# A nanobody against an antibiotic biosynthesis monooxygenase

The surface covered by this nanobody combined a helical face, a proline-rich loop and a short stretch of strand. The target was an antibiotic biosynthesis monooxygenase from the Terrabacteria group, possibly a single domain of it.

Target sequence: MVIEIAVITIVPGQEKDFEVAFEKARAYLAASPGCLSYQLTRCIEHPTRYVLRNEWATLADHTEVFRGSDAYQAYRDLVYPYYGAPPDVLHYHDVG

Starting nanobody: DVQLVESGGGLVHPGGSLRLSCAASGRTSDFWEVGWFRQAPGKDREFVAAIRMIPDITYYADSVQGRFTISRDNDKNSVYLQMNSLKPEDTAVYYCAALNWSRSYPGADEYSYWGRGTQVTVSS

The target's helices supplied Arg67, Tyr72, Arg76, Tyr80 and Pro81, its loop ran from Tyr83 to Pro87, and the strand continued from Asp88 to Leu90. Numbering is sequential along each chain and follows no antibody scheme. All structures, and all verdicts on whether binding rose, fell or held, came from computation rather than measurement. Each design was made from the best design so far and compared with it.

## The helical face

The first design changed proline 55 to serine in CDR2, where the proline rested against target Pro81. Predicted binding was essentially unchanged, and the starting design was kept. Serine made no lasting contact, and binder Arg52 lost its hydrogen bond to the backbone of target Tyr80, so both interactions appeared dispensable here.

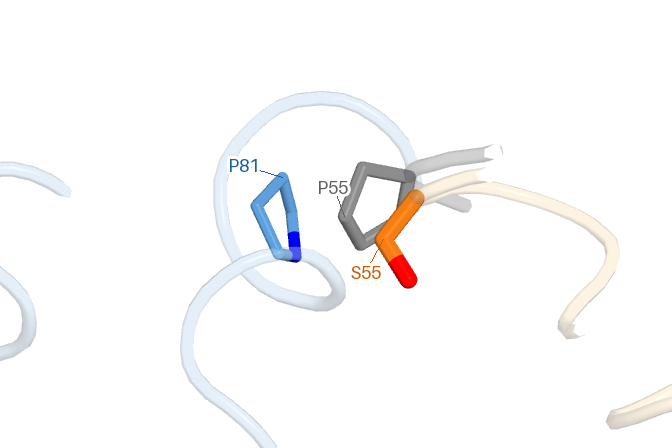
Proline 55 to serine near target Pro81, with the old side chain gray, the new one orange and target residues blue. Here and below, any dashes link polar atoms that lie close in one sampled model; the text goes by what most predictions agree on, which may be fewer bonds.

In CDR1, arginine 27 to aspartate was paired with aspartate 30 to isoleucine. Arg27 had a salt bridge with target Glu64 and a hydrogen bond to the Thr63 backbone, while Asp30 had a salt bridge with target Arg67. The result was a poorer predicted binder that could not be placed reliably. Removing the salt bridges and putting an acid near Glu64 could both have contributed.

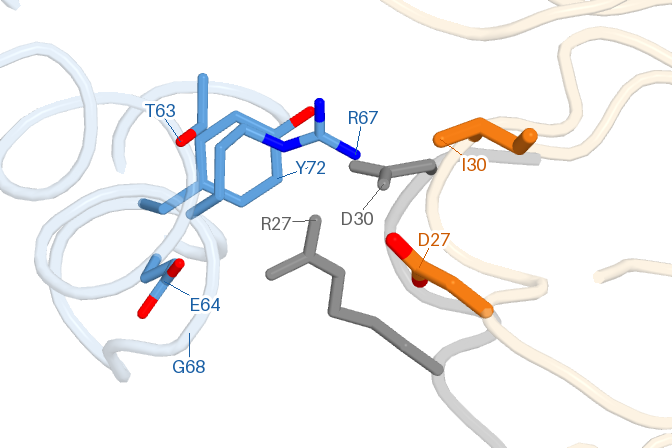
Arginine 27 to aspartate and aspartate 30 to isoleucine, with target Thr63, Glu64 and Arg67.

Tryptophan 101 to phenylalanine altered a CDR3 residue lying against target Arg67, Tyr80, Pro87 and Val89. Predicted binding stayed about level, and the replacement was not carried forward. Phenylalanine still reached Tyr80 and Pro87, suggesting that the larger ring's extra reach added little.

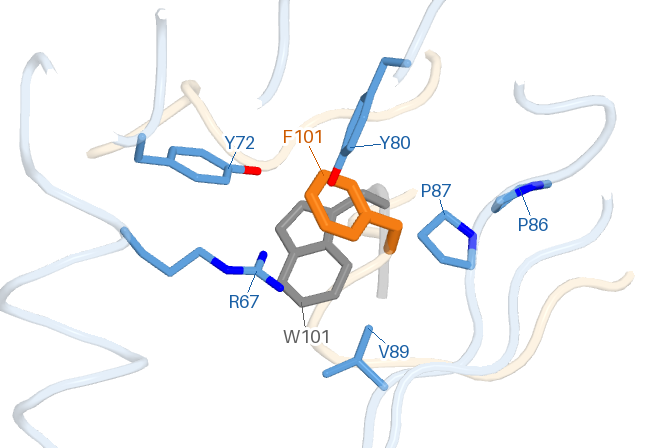
Tryptophan 101 to phenylalanine among target Arg67, Tyr80, Pro87 and Val89.

Next came aspartate 30 to leucine with leucine 99 to proline. The aspartate paired with target Arg67, and Leu99 grazed target Pro86. This design was expected to be a much weaker binder, and its position on the target was uncertain. Leucine cannot form a salt bridge, and proline may have distorted the base of CDR3.

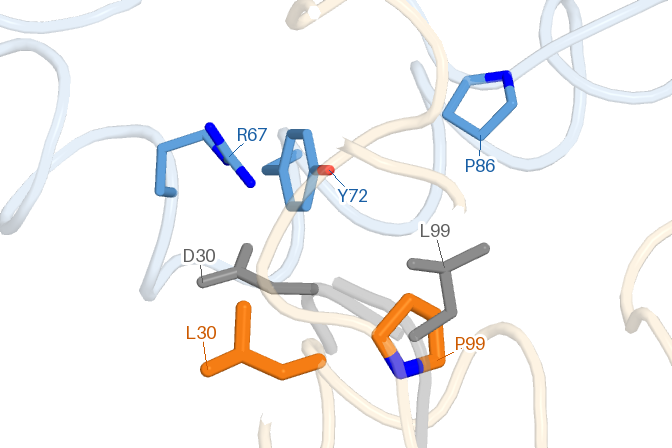
Aspartate 30 to leucine and leucine 99 to proline, laid onto the earlier pose near target Arg67 and Pro86.

Serine 29 to glycine accompanied aspartate 30 to proline. Ser29 lay against target Tyr72 and hydrogen-bonded through its backbone to Arg76, next to Asp30's salt bridge with Arg67. Predicted binding was greatly reduced, with no dependable model of the complex. Besides removing the charge, flexible glycine beside rigid proline may have reshaped CDR1.

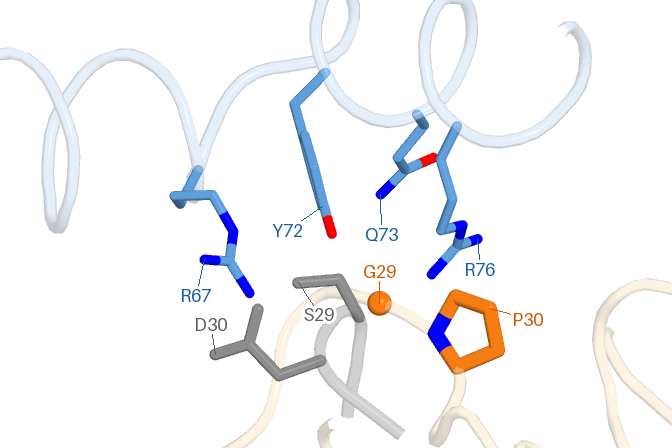
Serine 29 to glycine and aspartate 30 to proline, laid onto the earlier pose near target Arg67, Tyr72 and Arg76.

## CDR3 and the proline-rich loop

The starting design next received leucine 99 to isoleucine and arginine 103 to asparagine. Leu99 brushed target Pro86, and Arg103 lay against target Asp88 in a salt bridge. Predicted binding was improved, making this the best design so far. Ile99 still only brushed Pro86 and Asn103 had no persistent partner, so the contacts did not explain the gain.

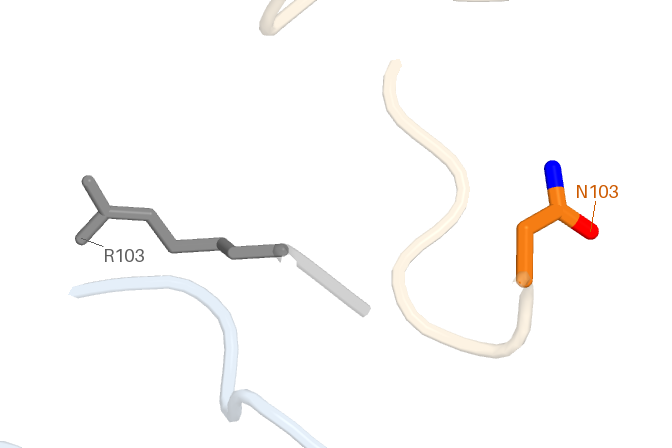
Arginine 103 to asparagine, with the old binder laid onto the new pose and no target residue close enough to draw.

Asparagine 100 to tryptophan was then combined with tryptophan 101 to glutamine. Asn100 had no regular contact, whereas Trp101 now lay against target Arg67, Tyr72, Tyr80, Pro87 and Val89 and hydrogen-bonded to Tyr80. The design was a far better predicted binder, and both replacements were carried forward.

Trp100 only skimmed target Pro86. Gln101 lay against Tyr72 and Arg76, hydrogen-bonded to Tyr72, and bonded through its backbone to Tyr80. Binder Ser102 gained a hydrogen bond to target Arg67 and contact with Pro87 and Val89, while binder Arg27 lost its bond to Thr63. Moving the bulky ring may have let CDR3 settle more closely, although neither replacement could be credited alone.

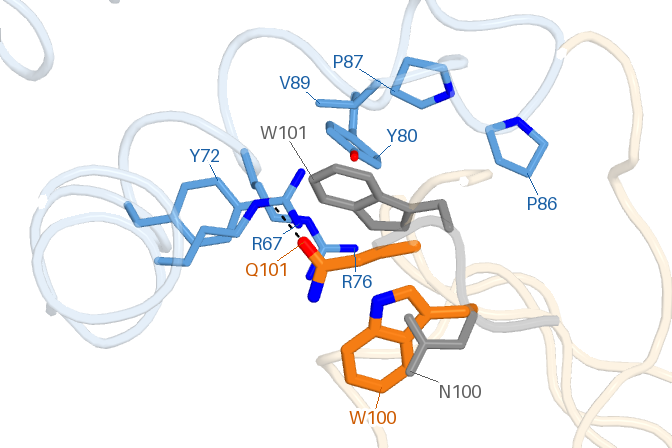
Asparagine 100 to tryptophan and tryptophan 101 to glutamine, with target Tyr72, Arg76, Tyr80 and Pro86.

The following design changed tryptophan 32 to methionine and glutamine 101 to methionine. Trp32 covered target Tyr80 and the loop from Tyr83 to Pro86, while Gln101 bonded to Tyr72 and Tyr80. Predicted binding fell steeply, and no reliable arrangement emerged. Methionine offers neither a broad flat ring nor an amide for hydrogen bonding, and either loss could have mattered.

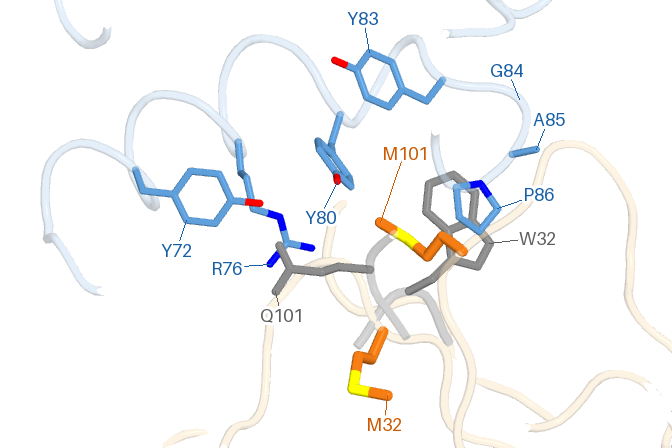
Tryptophan 32 to methionine and glutamine 101 to methionine, laid onto the earlier pose near target Tyr72, Tyr80 and Pro86.

## CDR2 and the rim of the interface

Isoleucine 54 to asparagine altered a side chain nestled against target Arg76, Tyr80 and Pro81. It gave a far poorer predicted binder with no trustworthy placement. The two rings and the arginine's hydrocarbon stem form a largely nonpolar patch, which probably suited isoleucine better than a polar amide.

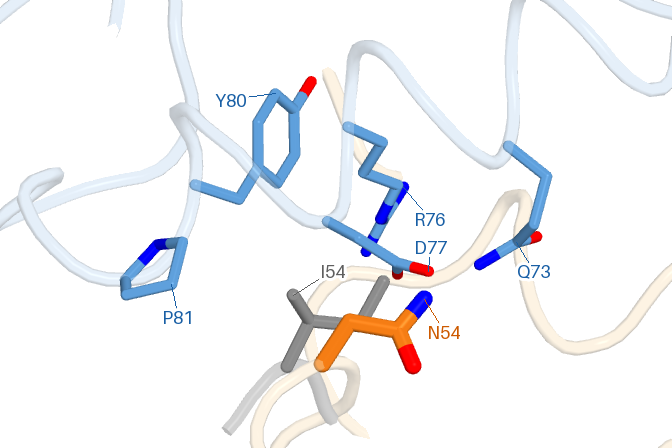
Isoleucine 54 to asparagine beside target Arg76, Tyr80 and Pro81.

Isoleucine 54 to glutamate, at the same patch, came with glycine 107 to tyrosine, where the glycine had no steady target partner. A much weaker binder was expected, and the complex could not be modelled with confidence. Burying a charge was probably costly even with target Arg76 nearby, though replacing glycine could also have strained CDR3.

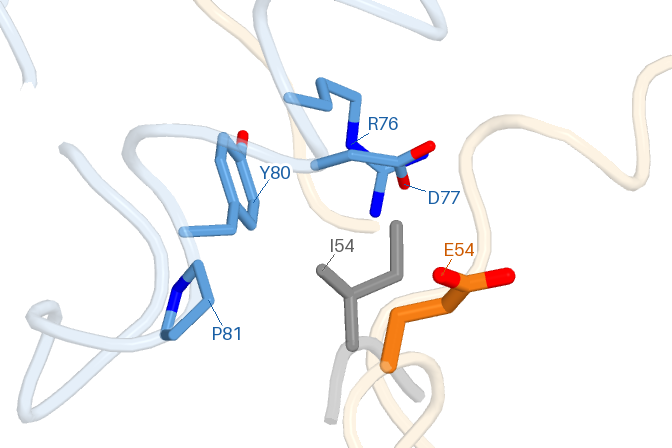
Isoleucine 54 to glutamate, laid onto the earlier pose among target Arg76, Asp77, Tyr80 and Pro81.

Isoleucine 99 to asparagine and tyrosine 105 to aspartate affected residues that lightly touched target Pro86 and Asp88, respectively. Predicted binding was sharply reduced, leaving the binder's position unresolved. Asparagine may have weakened nonpolar support for CDR3, and the new aspartate may have repelled Asp88.

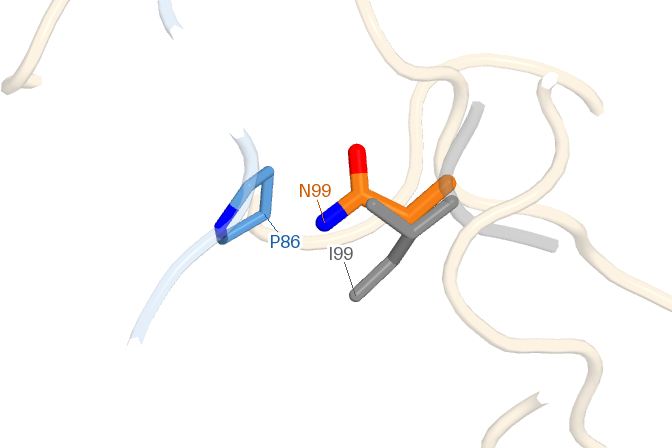
Isoleucine 99 to asparagine near target Pro86.

Another design joined arginine 27 to lysine with proline 106 to isoleucine. By now Arg27 only grazed target Arg67, and Pro106 grazed target Asp88. This was a poorer predicted binder. Neither new residue held a contact, but such faint losses explained little, and a change in loop shape was possible.

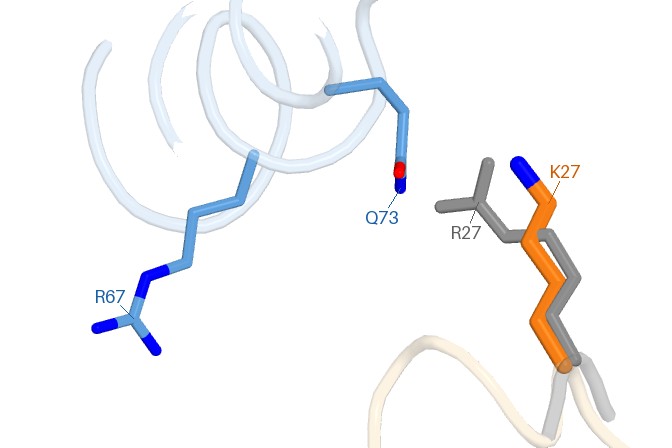
Arginine 27 to lysine near target Arg67 and Gln73.

Phenylalanine 31 to tyrosine was tried with proline 55 to aspartate. Phe31 brushed target Arg76, and Pro55 rested on target Pro81. Predicted binding dropped heavily, with no credible placement. Since serine had been tolerated at position 55, losing the proline seemed a less likely cause than the new charge or the added hydroxyl at position 31.

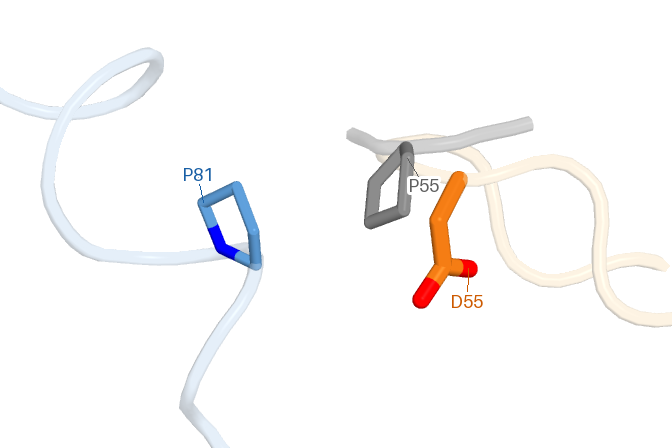
Proline 55 to aspartate beside target Pro81.

Proline 106 to histidine was made alone, at a residue in marginal contact with target Asp88. The design was expected to be a far weaker binder and had no well-defined position. Together with the isoleucine design, this suggested that proline's backbone rigidity helped to shape CDR3.

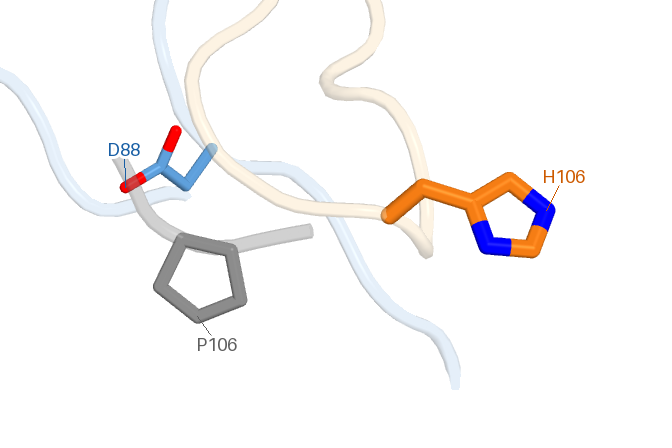
Proline 106 to histidine, laid onto the earlier pose near target Asp88.

Arginine 27 to glutamine was combined with isoleucine 54 to arginine. Arg27 skimmed target Arg67, and Ile54 occupied the patch at Arg76, Tyr80 and Pro81. Predicted binding was much reduced, and the modelled placement was unreliable. A poor fit at position 54 would agree with the asparagine and glutamate designs, although position 27 may have contributed.

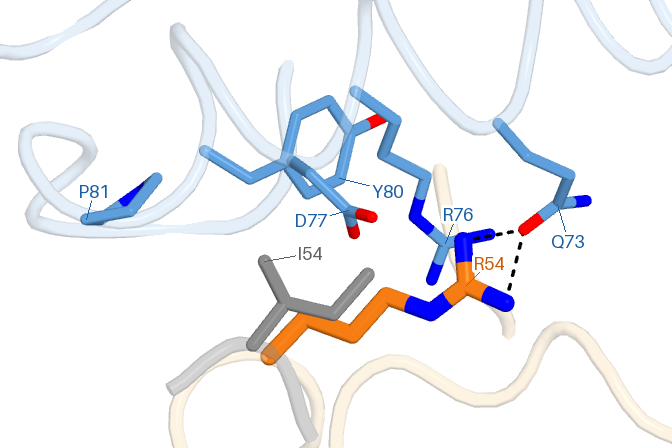
Isoleucine 54 to arginine among target Arg76, Asp77, Tyr80 and Pro81.

## Around Arg67 and the strand

Serine 102 to tryptophan replaced a residue that hydrogen-bonded to target Arg67 and touched Pro87 and Val89. This was a better predicted binder and became the best design so far. The ring lay against Arg67, Tyr72 and Pro87. Binder Gln101 exchanged packing against target Arg76 for a hydrogen bond and gained contact with Tyr80, while binder Pro106 reached target Leu90. The broad ring probably filled space that serine had left open.

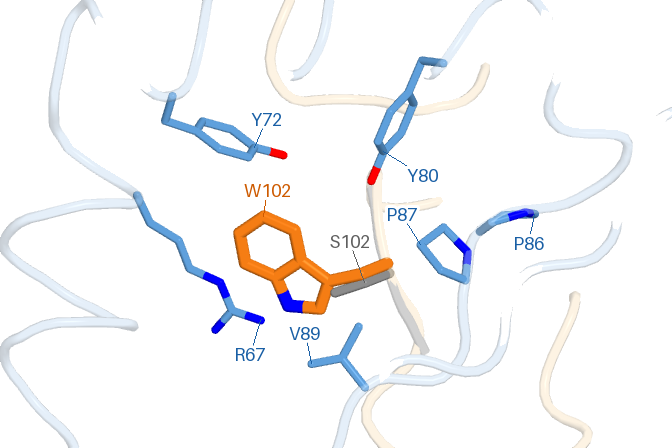
Serine 102 to tryptophan among target Arg67, Tyr72 and Pro87.

Aspartate 30 to tryptophan came with serine 104 to leucine. Asp30 now formed its salt bridge with target Arg76, and Ser104 lightly touched target Val89 and Leu90. Predicted binding was greatly reduced. Trp30 lay against Arg67, Leu104 remained peripheral, and binder Gln101 lost its hydrogen bond to Arg76. Losing these polar links to Arg76 was a plausible cause, though the replacements were not separated.

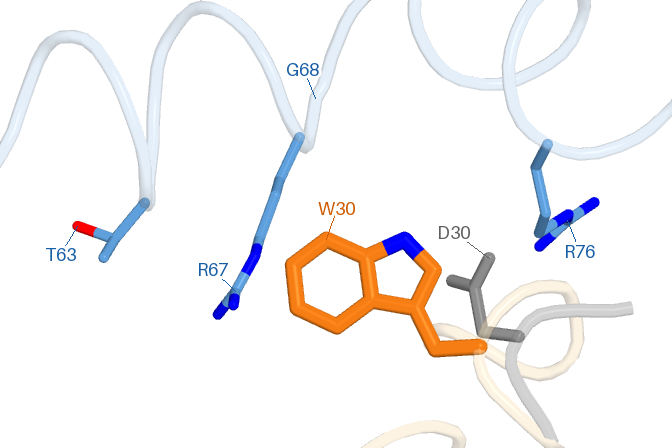
Aspartate 30 to tryptophan, with target Arg67 and Arg76.

Isoleucine 99 to phenylalanine enlarged a residue that just reached target Pro86. The outcome was a far poorer predicted binder. Phenylalanine pressed against Pro86, but binder Gln101 and Trp102 lost their packing against target Tyr72, and Gln101 lost its bond to Arg76. Extra bulk at the base of CDR3 probably displaced more valuable contacts.

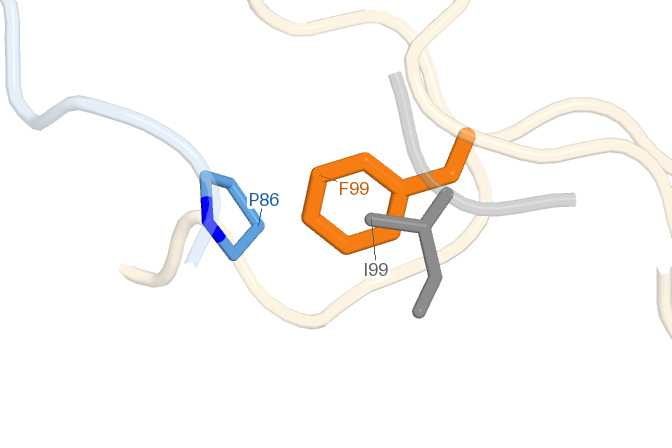
Isoleucine 99 to phenylalanine beside target Pro86.

Asparagine 103 to tryptophan changed a residue that now formed backbone-to-backbone hydrogen bonds with target Pro87 and Val89, and both touched and hydrogen-bonded to Asp88. A much weaker binder was expected. The nanobody shifted, bringing Trp103 against target His62, Thr63, Arg67 and the stretch from Val89 to His91. Binder Arg27 regained its bonds to Thr63 and Glu64, but Asp30 lost its salt bridge and Gln101 lost Tyr72. Accommodating the ring apparently cost the close polar fit.

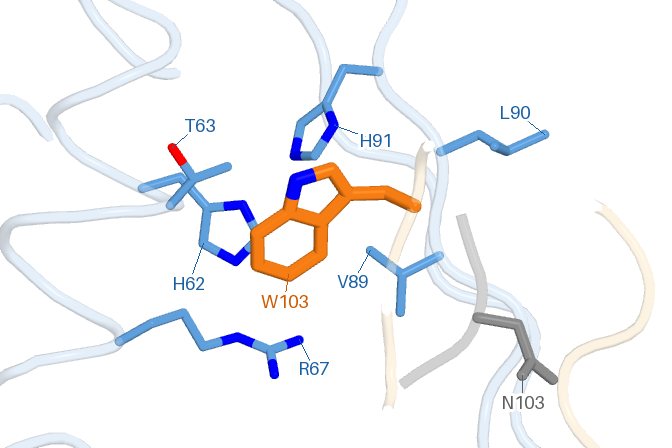
Asparagine 103 to tryptophan, with the old binder laid onto the new pose near target His62, Arg67 and Val89.

## What the target wants from a binder

The best design overall carried leucine 99 to isoleucine, asparagine 100 to tryptophan, tryptophan 101 to glutamine, serine 102 to tryptophan and arginine 103 to asparagine. It was a far better predicted binder than the start, with a confidently modelled interface.

Final nanobody: DVQLVESGGGLVHPGGSLRLSCAASGRTSDFWEVGWFRQAPGKDREFVAAIRMIPDITYYADSVQGRFTISRDNDKNSVYLQMNSLKPEDTAVYYCAAIWQWNSYPGADEYSYWGRGTQVTVSS

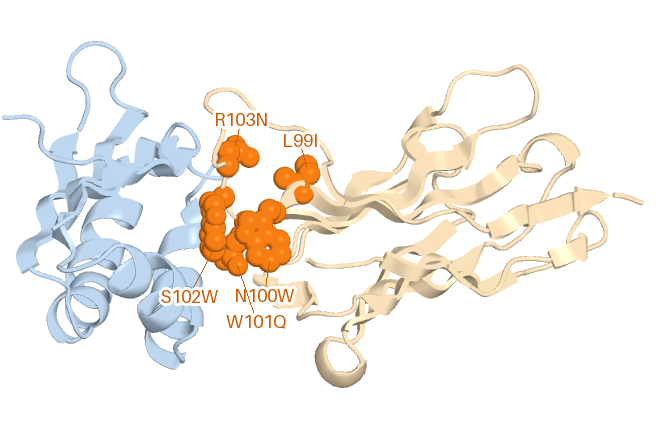
The final complex, with the target pale blue, the binder pale orange and side chains that differ from the start shown as orange spheres.

The predictions favored a nonpolar side chain at binder position 54, against target Arg76, Tyr80 and Pro81, and a broad aromatic ring at 102, against Arg67, Tyr72 and Pro87. They favored a compact aliphatic residue at 99, proline at 106, and asparagine at 103, whose backbone paired with the target's at Pro87 and Val89. Glutamine at 101, linking Tyr72, Arg76 and Tyr80, was favored in company with tryptophan at 100. Keeping binder Trp32 over the target's loop and an acid at 30 near its arginines also appeared useful, although both were changed only alongside other replacements.

The predictions argued against polar or charged residues at 54, large rings at 99 or 103, and replacing the proline at 106. Added bulk was favored where it seemed to fill open space, but not where it pulled CDR3 away from target Tyr72 and Arg76.